Substitutions in a nanobody modelled against an HPt domain-containing protein

The starting design is a nanobody that sits against a mainly helical surface of an HPt domain-containing protein from Croceibacter atlanticus. All structures are models, and every binding outcome is a prediction drawn from them, not a measurement.

Target sequence: MYNLNDIKDIANGDQEFLRTLIKTFIVEVPPDANGLSEAVENGNAALAYQYAHKLKPNLKSFGLNLDFEIGVIENWSERKTEQENAAKASLAISSTIHKVIKSLREDYSL

Starting nanobody: QVQLQESGGGLVQPGGSLRLSCAASGTLANIWIIGWYRQAPGKERELVASISSGGLPHYAESVEGRFTISRDNVKNTLYLQMNSLKPEDTAMYYCRDFSGKSWGQGTQVTVSS

Modelled complex:
């Protein structure tokens, strides 16, 4: 579901820092994911782009493999995709984030 | 890739203060984790402090309570306020974008009588 190789490389053996990075993801990502979902639901492609772009480095660092879905949202703001496809991508992003956070909380006792 | 340029280093007496700056060429707000490392002569680089885009800081135990990291996303600048400096803080200080793995060129801090 997730891959912490990049995060572990950043932490470089510092277990307290590793836990801090994971906790930061758990705390900061859900509000942005909620903002993305609301923007898509409201048809606000510009705001959806902003949230998707902000989420991208976090999702990539945790190895979530959501680059395609993020790209769909970003292309919607450029009017290269349809809102129905943006809604599907947003749901996939949100669903994956919730599953990953549940797993991270269990795996690291957070 | 974001380019990083450090400044604000110098010579200071023990107990003194310095504020380091790190100017980012790109949009700092798009960097999830950014922070400071330092390298003393003959030692490996070590983490000093980091800060998330949401403002959550992390400090090495050796500097906690004495150093404060902050970021100004409007000015695209990362700061490290260093108080109560000790000779052990003497090192080259580097800014690092952890997401993109970019490093700055460093700024020297020397704490000496």
């Amino acid at each position: 579901m997730y891959n912490l190789n990049d995060i572990k490389d950043i932490a470089n053996g510092d277990q307290e820092f590793l836990r801090t990075l994971i906790k930061t993801f758990i705390v900061e990502v859900p509000p942005d994911a909620n903002g993305l979902s609301e923007a898509v639901e409201n048809g606000n492609a510009a705001l959806a782009y902003q949230y998707a772009h902000k989420l991208k480095p976090n999702l990539k660092s945790f190895g979530l493999n959501l680059d395609f879905e993020i790209g769909v949202i970003e292309n919607w703001s450029e009017r290269k995709t349809e809102q129905e496809n943006a809604a599907k991508a947003s749901l996939a992003i949100s669903s994956t984030i919730h599953k990953v956070i549940k797993s991270l909380r269990e795996d690291y006792s957070l | 890739q974001v380019q990083l340029q450090e400044s604000g280093g110098g010579l200071v007496q023990p107990g003194g203060s310095l504020r380091l700056s790190c100017a980012a060429s790109g949009t700092l707000a798009n960097i999830w984790i950014i922070g400071w490392y330092r390298q003393a002569p003959g030692k490996e680089r070590e983490l000093v402090a980091s800060i998330s885009s949401g403002g959550l800081p992390h400090y090495a135990e050796s500097v906690e309570g004495r150093f404060t990291i902050s970021r100004d996303n409007v000015k695209n600048t990362l700061y490290l306020q260093m108080n109560s400096l000790k000779p052990e803080d003497t090192a080259m200080y580097y800014c690092r974008d952890f997401s993109g793995k970019s490093w700055g060129q460093g700024t020297q801090v020397t704490v000496s009588s």

Numbering is sequential along each chain, not by an antibody scheme. In CDR1, binder Trp32 lies across target Ile7, Thr24, Phe25, Asn58, Ser61 and Phe62, while binder Ile33 meets target Leu21. Framework Leu47, CDR2 Ser50 and His58, and CDR3 Phe98 surround target Phe17. Binder Ser52 hydrogen-bonds to target Glu28, and binder Lys101 forms a salt bridge with target Asp9. This design is the first lead.

Round 1. p.His58Arg replaces a CDR2 residue resting on target Phe17 and Thr20. Computationally, it is predicted to weaken binding, and the lead stands. The variant has no reliable placement, so any explanation is tentative: a long, flexible cation may substitute poorly for a ring.

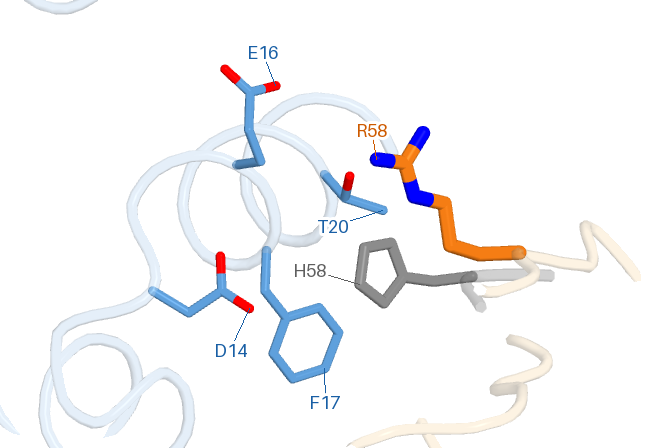
Binder p.His58Arg near target Asp14, Glu16, Phe17 and Thr20, with the old side chain gray, the new one orange and target residues blue. In every panel, a dashed line is a polar contact in that particular model; the description keeps to bonds found in a majority of the models.

Round 2. p.Gly100Arg alters a CDR3 position lacking any persistent target contact. It leaves predicted binding about unchanged and is not kept. Arg100 also finds no lasting partner, which may explain the indifference, although binder Tyr37 gains a hydrogen bond to the backbone of target Ile10.

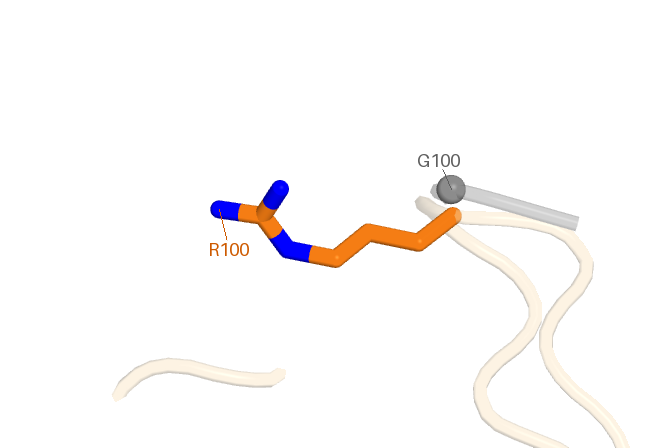
Binder p.Gly100Arg, with no target residue near enough to draw.

Round 3. p.His58Glu again removes the ring beside target Phe17 and Thr20. The predicted outcome is a binder far looser than the current lead, which stays. Its position on the target is uncertain, but a carboxylate could be repelled by nearby target Asp14 and Glu16.

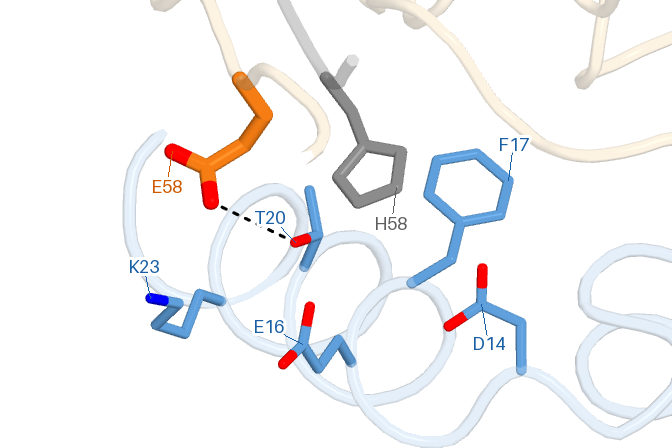
Binder p.His58Glu near target Asp14, Glu16, Phe17, Thr20 and Lys23.

Round 4. p.Asn30Glu + p.Ser52Thr changes a CDR1 residue grazing target His53 and Pro57, and the serine bonded to target Glu28. Against this pair, the current lead is expected to remain the better binder. Glu30 makes no stable contact. Thr52 keeps the hydrogen bond and meets target Thr24, which binder Trp32 loses. The added methyl may compete for space, but neither substitution is isolated.

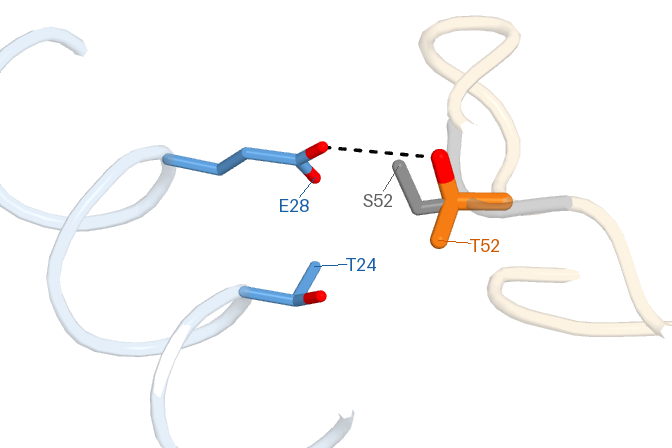
Binder p.Ser52Thr beside target Thr24 and Glu28.

Round 5. p.Asn30Asp + p.His58Tyr + p.Phe98Val changes residues that respectively brush target His53 and Pro57, rest on Phe17 and Thr20, and cover Ile10 and Phe17. In the models, the combination is predicted to strengthen binding, and it becomes the current lead. Tyr58 retains histidine's contacts, reaches target Glu16 and hydrogen-bonds to Asp14. Val98 keeps only Ile10, Asp30 skims His53, and binder Leu56 gains target Val27. The benefit cannot be assigned to one substitution.

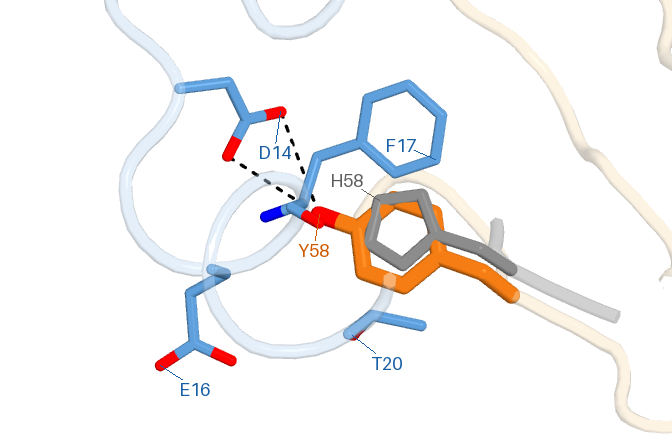
Binder p.His58Tyr near target Asp14, Glu16, Phe17 and Thr20.

Round 6. p.Val98Ile enlarges a side chain touching target Ile10. It leaves modelled binding much the same, so Val98 stays. Ile98 also reaches target Phe17, but that additional nonpolar contact apparently counts for little.

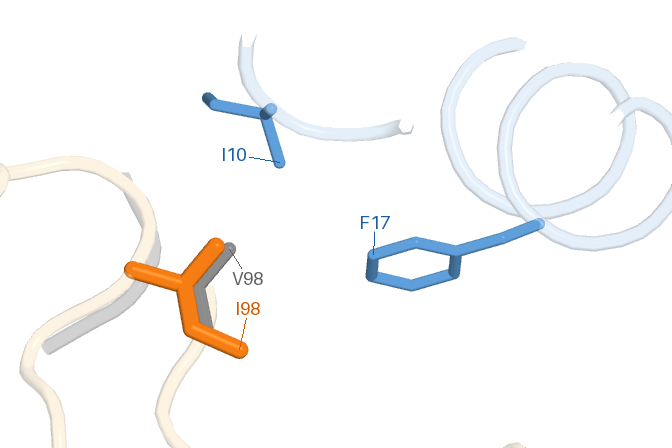
Binder p.Val98Ile beside target Ile10 and Phe17.

Round 7. p.Tyr58His reverts the residue bonded to target Asp14 and lying against Glu16, Phe17 and Thr20. The prediction is a binder on par with the current lead, and tyrosine is retained. His58 preserves the packing and hydrogen-bonds to Thr20 instead. Either ring seems adequate, so tyrosine alone is unlikely to explain round 5.

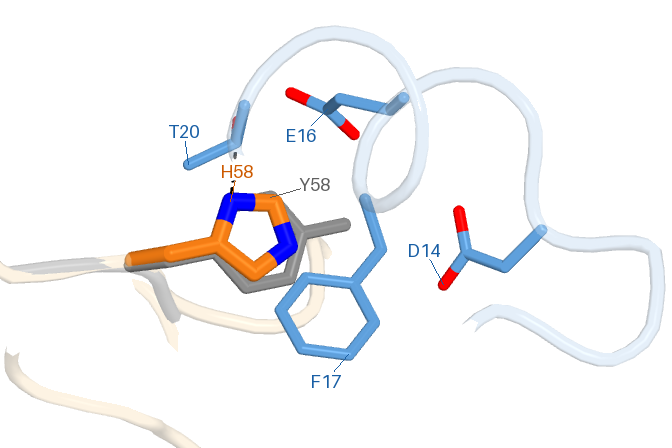
Binder p.Tyr58His near target Asp14, Glu16, Phe17 and Thr20.

Round 8. p.Trp32Ile + p.Ser52Asp + p.Ser53Phe replaces the tryptophan spanning target Ile7, Thr24, Phe25, Asn58 and Phe62, the serine bonded to Glu28, and a serine just reaching Glu28. The current lead is expected to remain by far the better binder. No dependable arrangement emerges. Asp52 would put like charges together at target Glu28, though any of the substitutions could contribute.

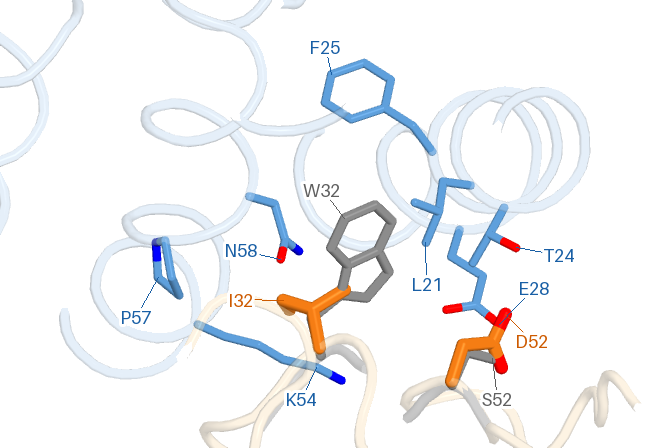
Binder p.Trp32Ile and p.Ser52Asp, overlaid on the earlier design's pose, near target Leu21, Thr24, Phe25, Glu28, Lys54 and Asn58.

Round 9. p.Tyr58Asn removes the ring contacting target Asp14, Glu16, Phe17 and Thr20. The calculation predicts weaker binding, and Tyr58 stays. The binder's new asparagine touches only Thr20, although binder Val98 picks up target Phe17. A small amide probably covers too little of this patch.

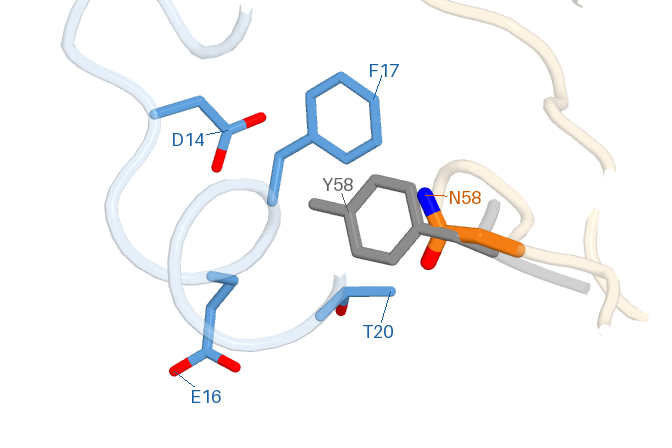
Binder p.Tyr58Asn near target Asp14, Glu16, Phe17 and Thr20.

Round 10. p.Trp32Leu shrinks the residue spread over target Ile7, Thr24, Phe25, Asn58 and Phe62. It strengthens predicted binding and gives a new lead. Leu32 contacts target Thr24, Glu28 and Asn58. Binder Ser53 gains side-chain and backbone hydrogen bonds to Glu28, and binder Asp30 meets target Lys54, while binder Leu56 loses Thr24, Val27 and Glu28. The smaller residue may let the loops settle into better polar contacts.

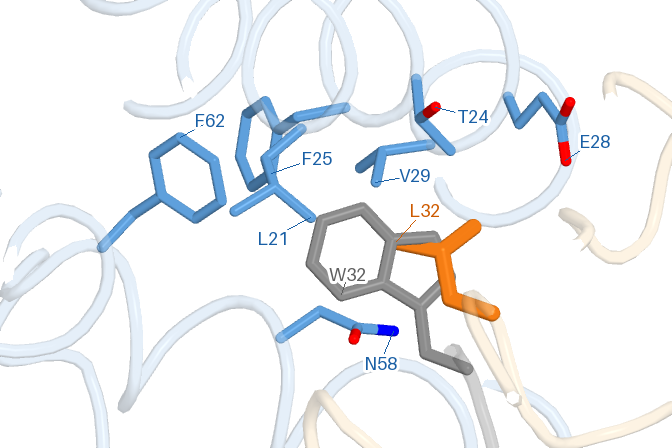
Binder p.Trp32Leu near target Leu21, Thr24, Phe25, Glu28, Val29, Asn58 and Phe62.

Round 11. p.Ser99Ile replaces a CDR3 serine hydrogen-bonded to target Asn58. The predicted result is a binder tighter than the current lead, which it replaces. Ile99 rests on target Pro57, binder Val98 shifts from Ile10 to Phe17, and binder Lys101 takes up Ile10. Nonpolar packing here plausibly outweighs the lost hydrogen bond.

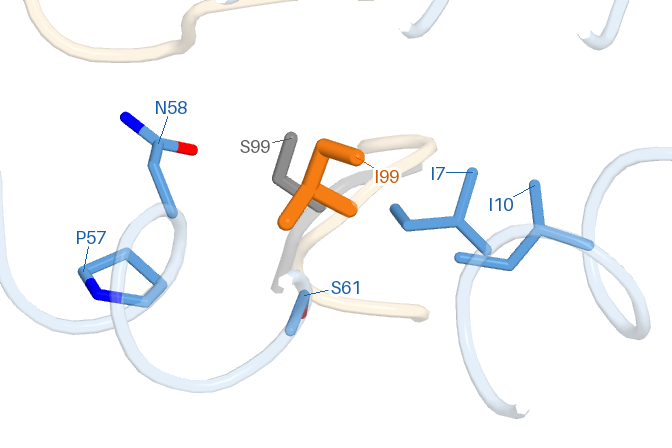
Binder p.Ser99Ile near target Ile7, Ile10, Pro57, Asn58 and Ser61.

Round 12. p.Ile99Leu reshapes the side chain on target Pro57. With this substitution, the current lead is expected to be matched, so Ile99 stays. Leu99 contacts target Asn58 and Ser61, with a backbone hydrogen bond to the latter. The Phe17 and Ile10 contacts gained in round 11 disappear, perhaps cancelling any benefit.

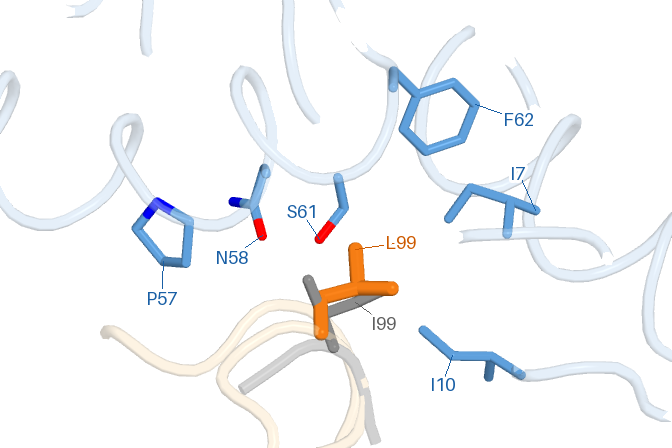
Binder p.Ile99Leu near target Ile7, Ile10, Pro57, Asn58, Ser61 and Phe62.

Round 13. p.Leu32Ile alters the residue now lying against target Thr24 and Asn58. Modelling predicts weaker binding, and the lead is unchanged. Ile32 touches target Lys54 instead, and binder Ser53 loses its backbone bond to Glu28, although binder Leu56 gains target Lys23. Branching next to the backbone may fit poorly here.

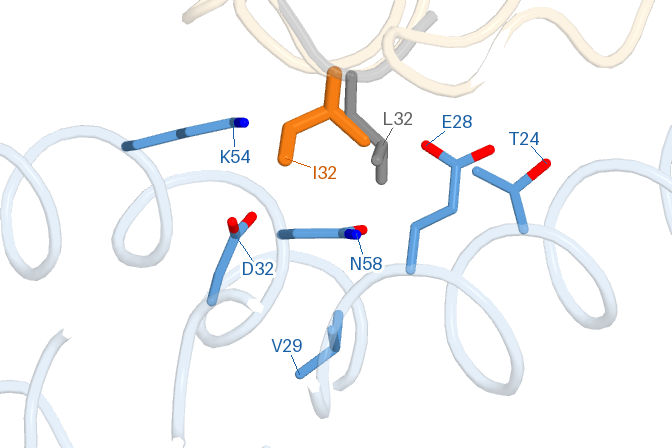
Binder p.Leu32Ile near target Thr24, Glu28, Val29, Lys54 and Asn58.

Round 14. p.Leu32Val shortens the same side chain on target Thr24 and Asn58. It weakens predicted binding and is set aside. Val32 keeps only Asn58, binder Ile33 leaves target Leu21, and the Ser53 backbone bond again disappears. Both beta-branched residues thus miss Thr24, suggesting that leucine's shape matters.

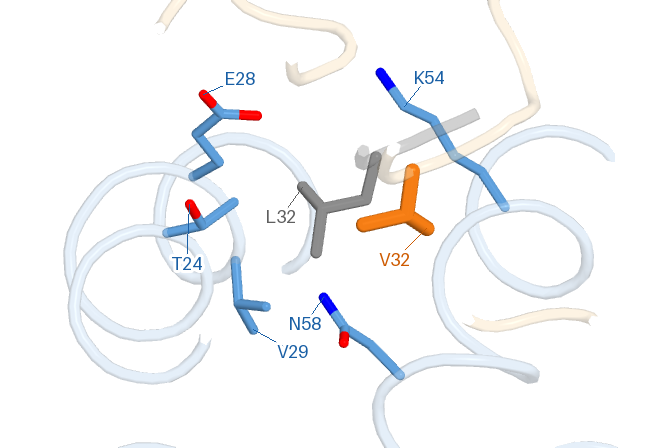
Binder p.Leu32Val near target Thr24, Glu28, Val29, Lys54 and Asn58.

Round 15. p.Ile33Val + p.Gly100Arg changes a residue touching target Leu21 and Thr24, and a glycine without a regular partner. The prediction is a binder tighter than the current lead, and both are carried forward. Val33 keeps Leu21, while Arg100 reaches target Pro57. Binder Ser52 and Leu56 gain target Thr24 and Thr20, respectively, as binder Val98 loses Phe17. Arginine alone was neutral in round 2, but in a different background, so the credit remains unresolved.

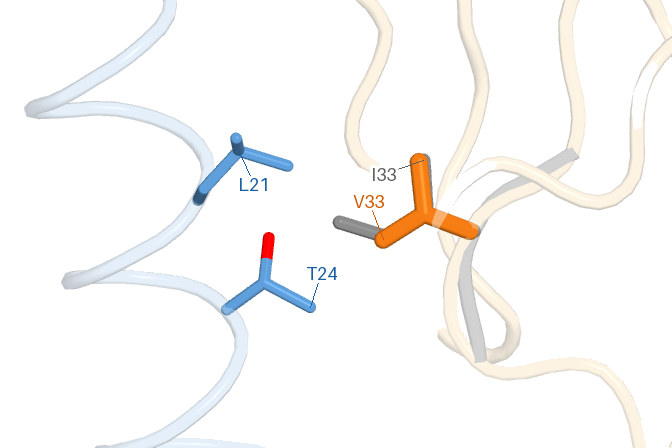
Binder p.Ile33Val beside target Leu21 and Thr24.

Round 16. p.Ser50Asn + p.Ile99Phe enlarges the residues on target Phe17 and Pro57, respectively. Against this variant, the current lead is expected to remain the better binder. Asn50 keeps Phe17, and Phe99 spreads across target Ile7, Ile10, Leu21, Asn58, Ser61 and Phe62. Binder Leu32 gains target Glu28, and binder Val98 takes over Ile10 from Lys101. These broader contacts do not explain the decline, and either substitution could be responsible.

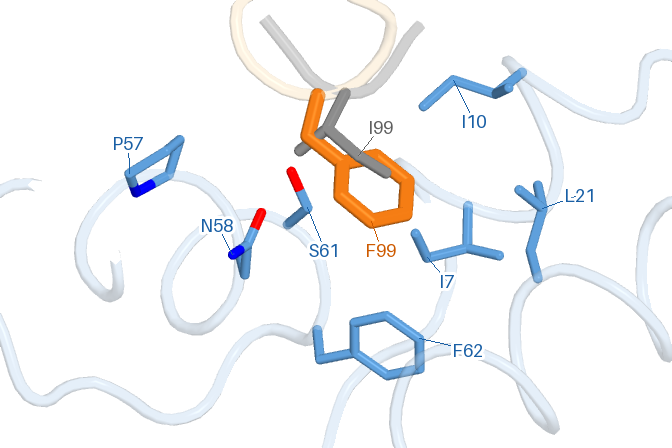
Binder p.Ile99Phe near target Ile7, Ile10, Leu21, Pro57, Asn58, Ser61 and Phe62.

The best design is that of round 15, carrying p.Asn30Asp + p.Trp32Leu + p.Ile33Val + p.His58Tyr + p.Phe98Val + p.Ser99Ile + p.Gly100Arg. Its interface is confidently modelled, and it is predicted to bind far better than the starting nanobody.

Final nanobody: QVQLQESGGGLVQPGGSLRLSCAASGTLADILVIGWYRQAPGKERELVASISSGGLPYYAESVEGRFTISRDNVKNTLYLQMNSLKPEDTAMYYCRDVIRKSWGQGTQVTVSS

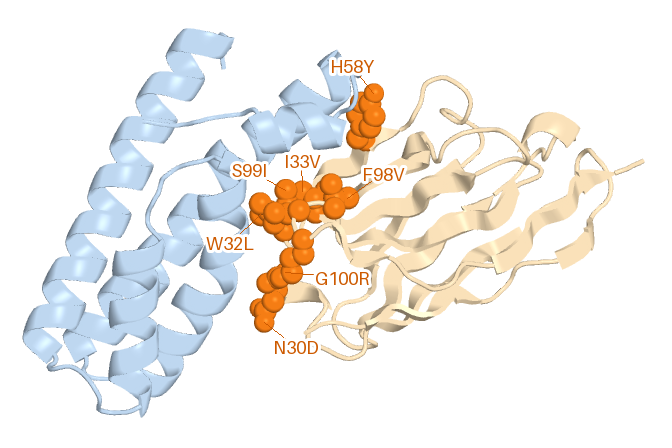
The final complex, with the target pale blue, the binder pale orange and side chains differing from the start as orange spheres.

For this target, the predictions favor an aromatic ring, tyrosine or histidine, at binder position 58, covering target Phe17 and Thr20. They favor leucine at binder 32, against target Thr24 and Asn58, and isoleucine or leucine at 99, near target Pro57 and Ser61. Small hydrogen-bond donors at binder 52 and 53 engage target Glu28, supported by the Gly54 backbone. Binder Leu47 and Ser50 on target Phe17, Val33 on Leu21, Arg100 on Pro57, and a salt bridge from Lys101 to Asp6 round out the modelled interface.

The predictions disfavor arginine, asparagine and especially glutamate at binder 58, and beta-branched residues in place of Leu32. An acidic residue facing target Glu28 and phenylalanine at binder 99 also warrant caution, though each appears only in combination. Throughout, broader contact does not by itself mean tighter predicted binding.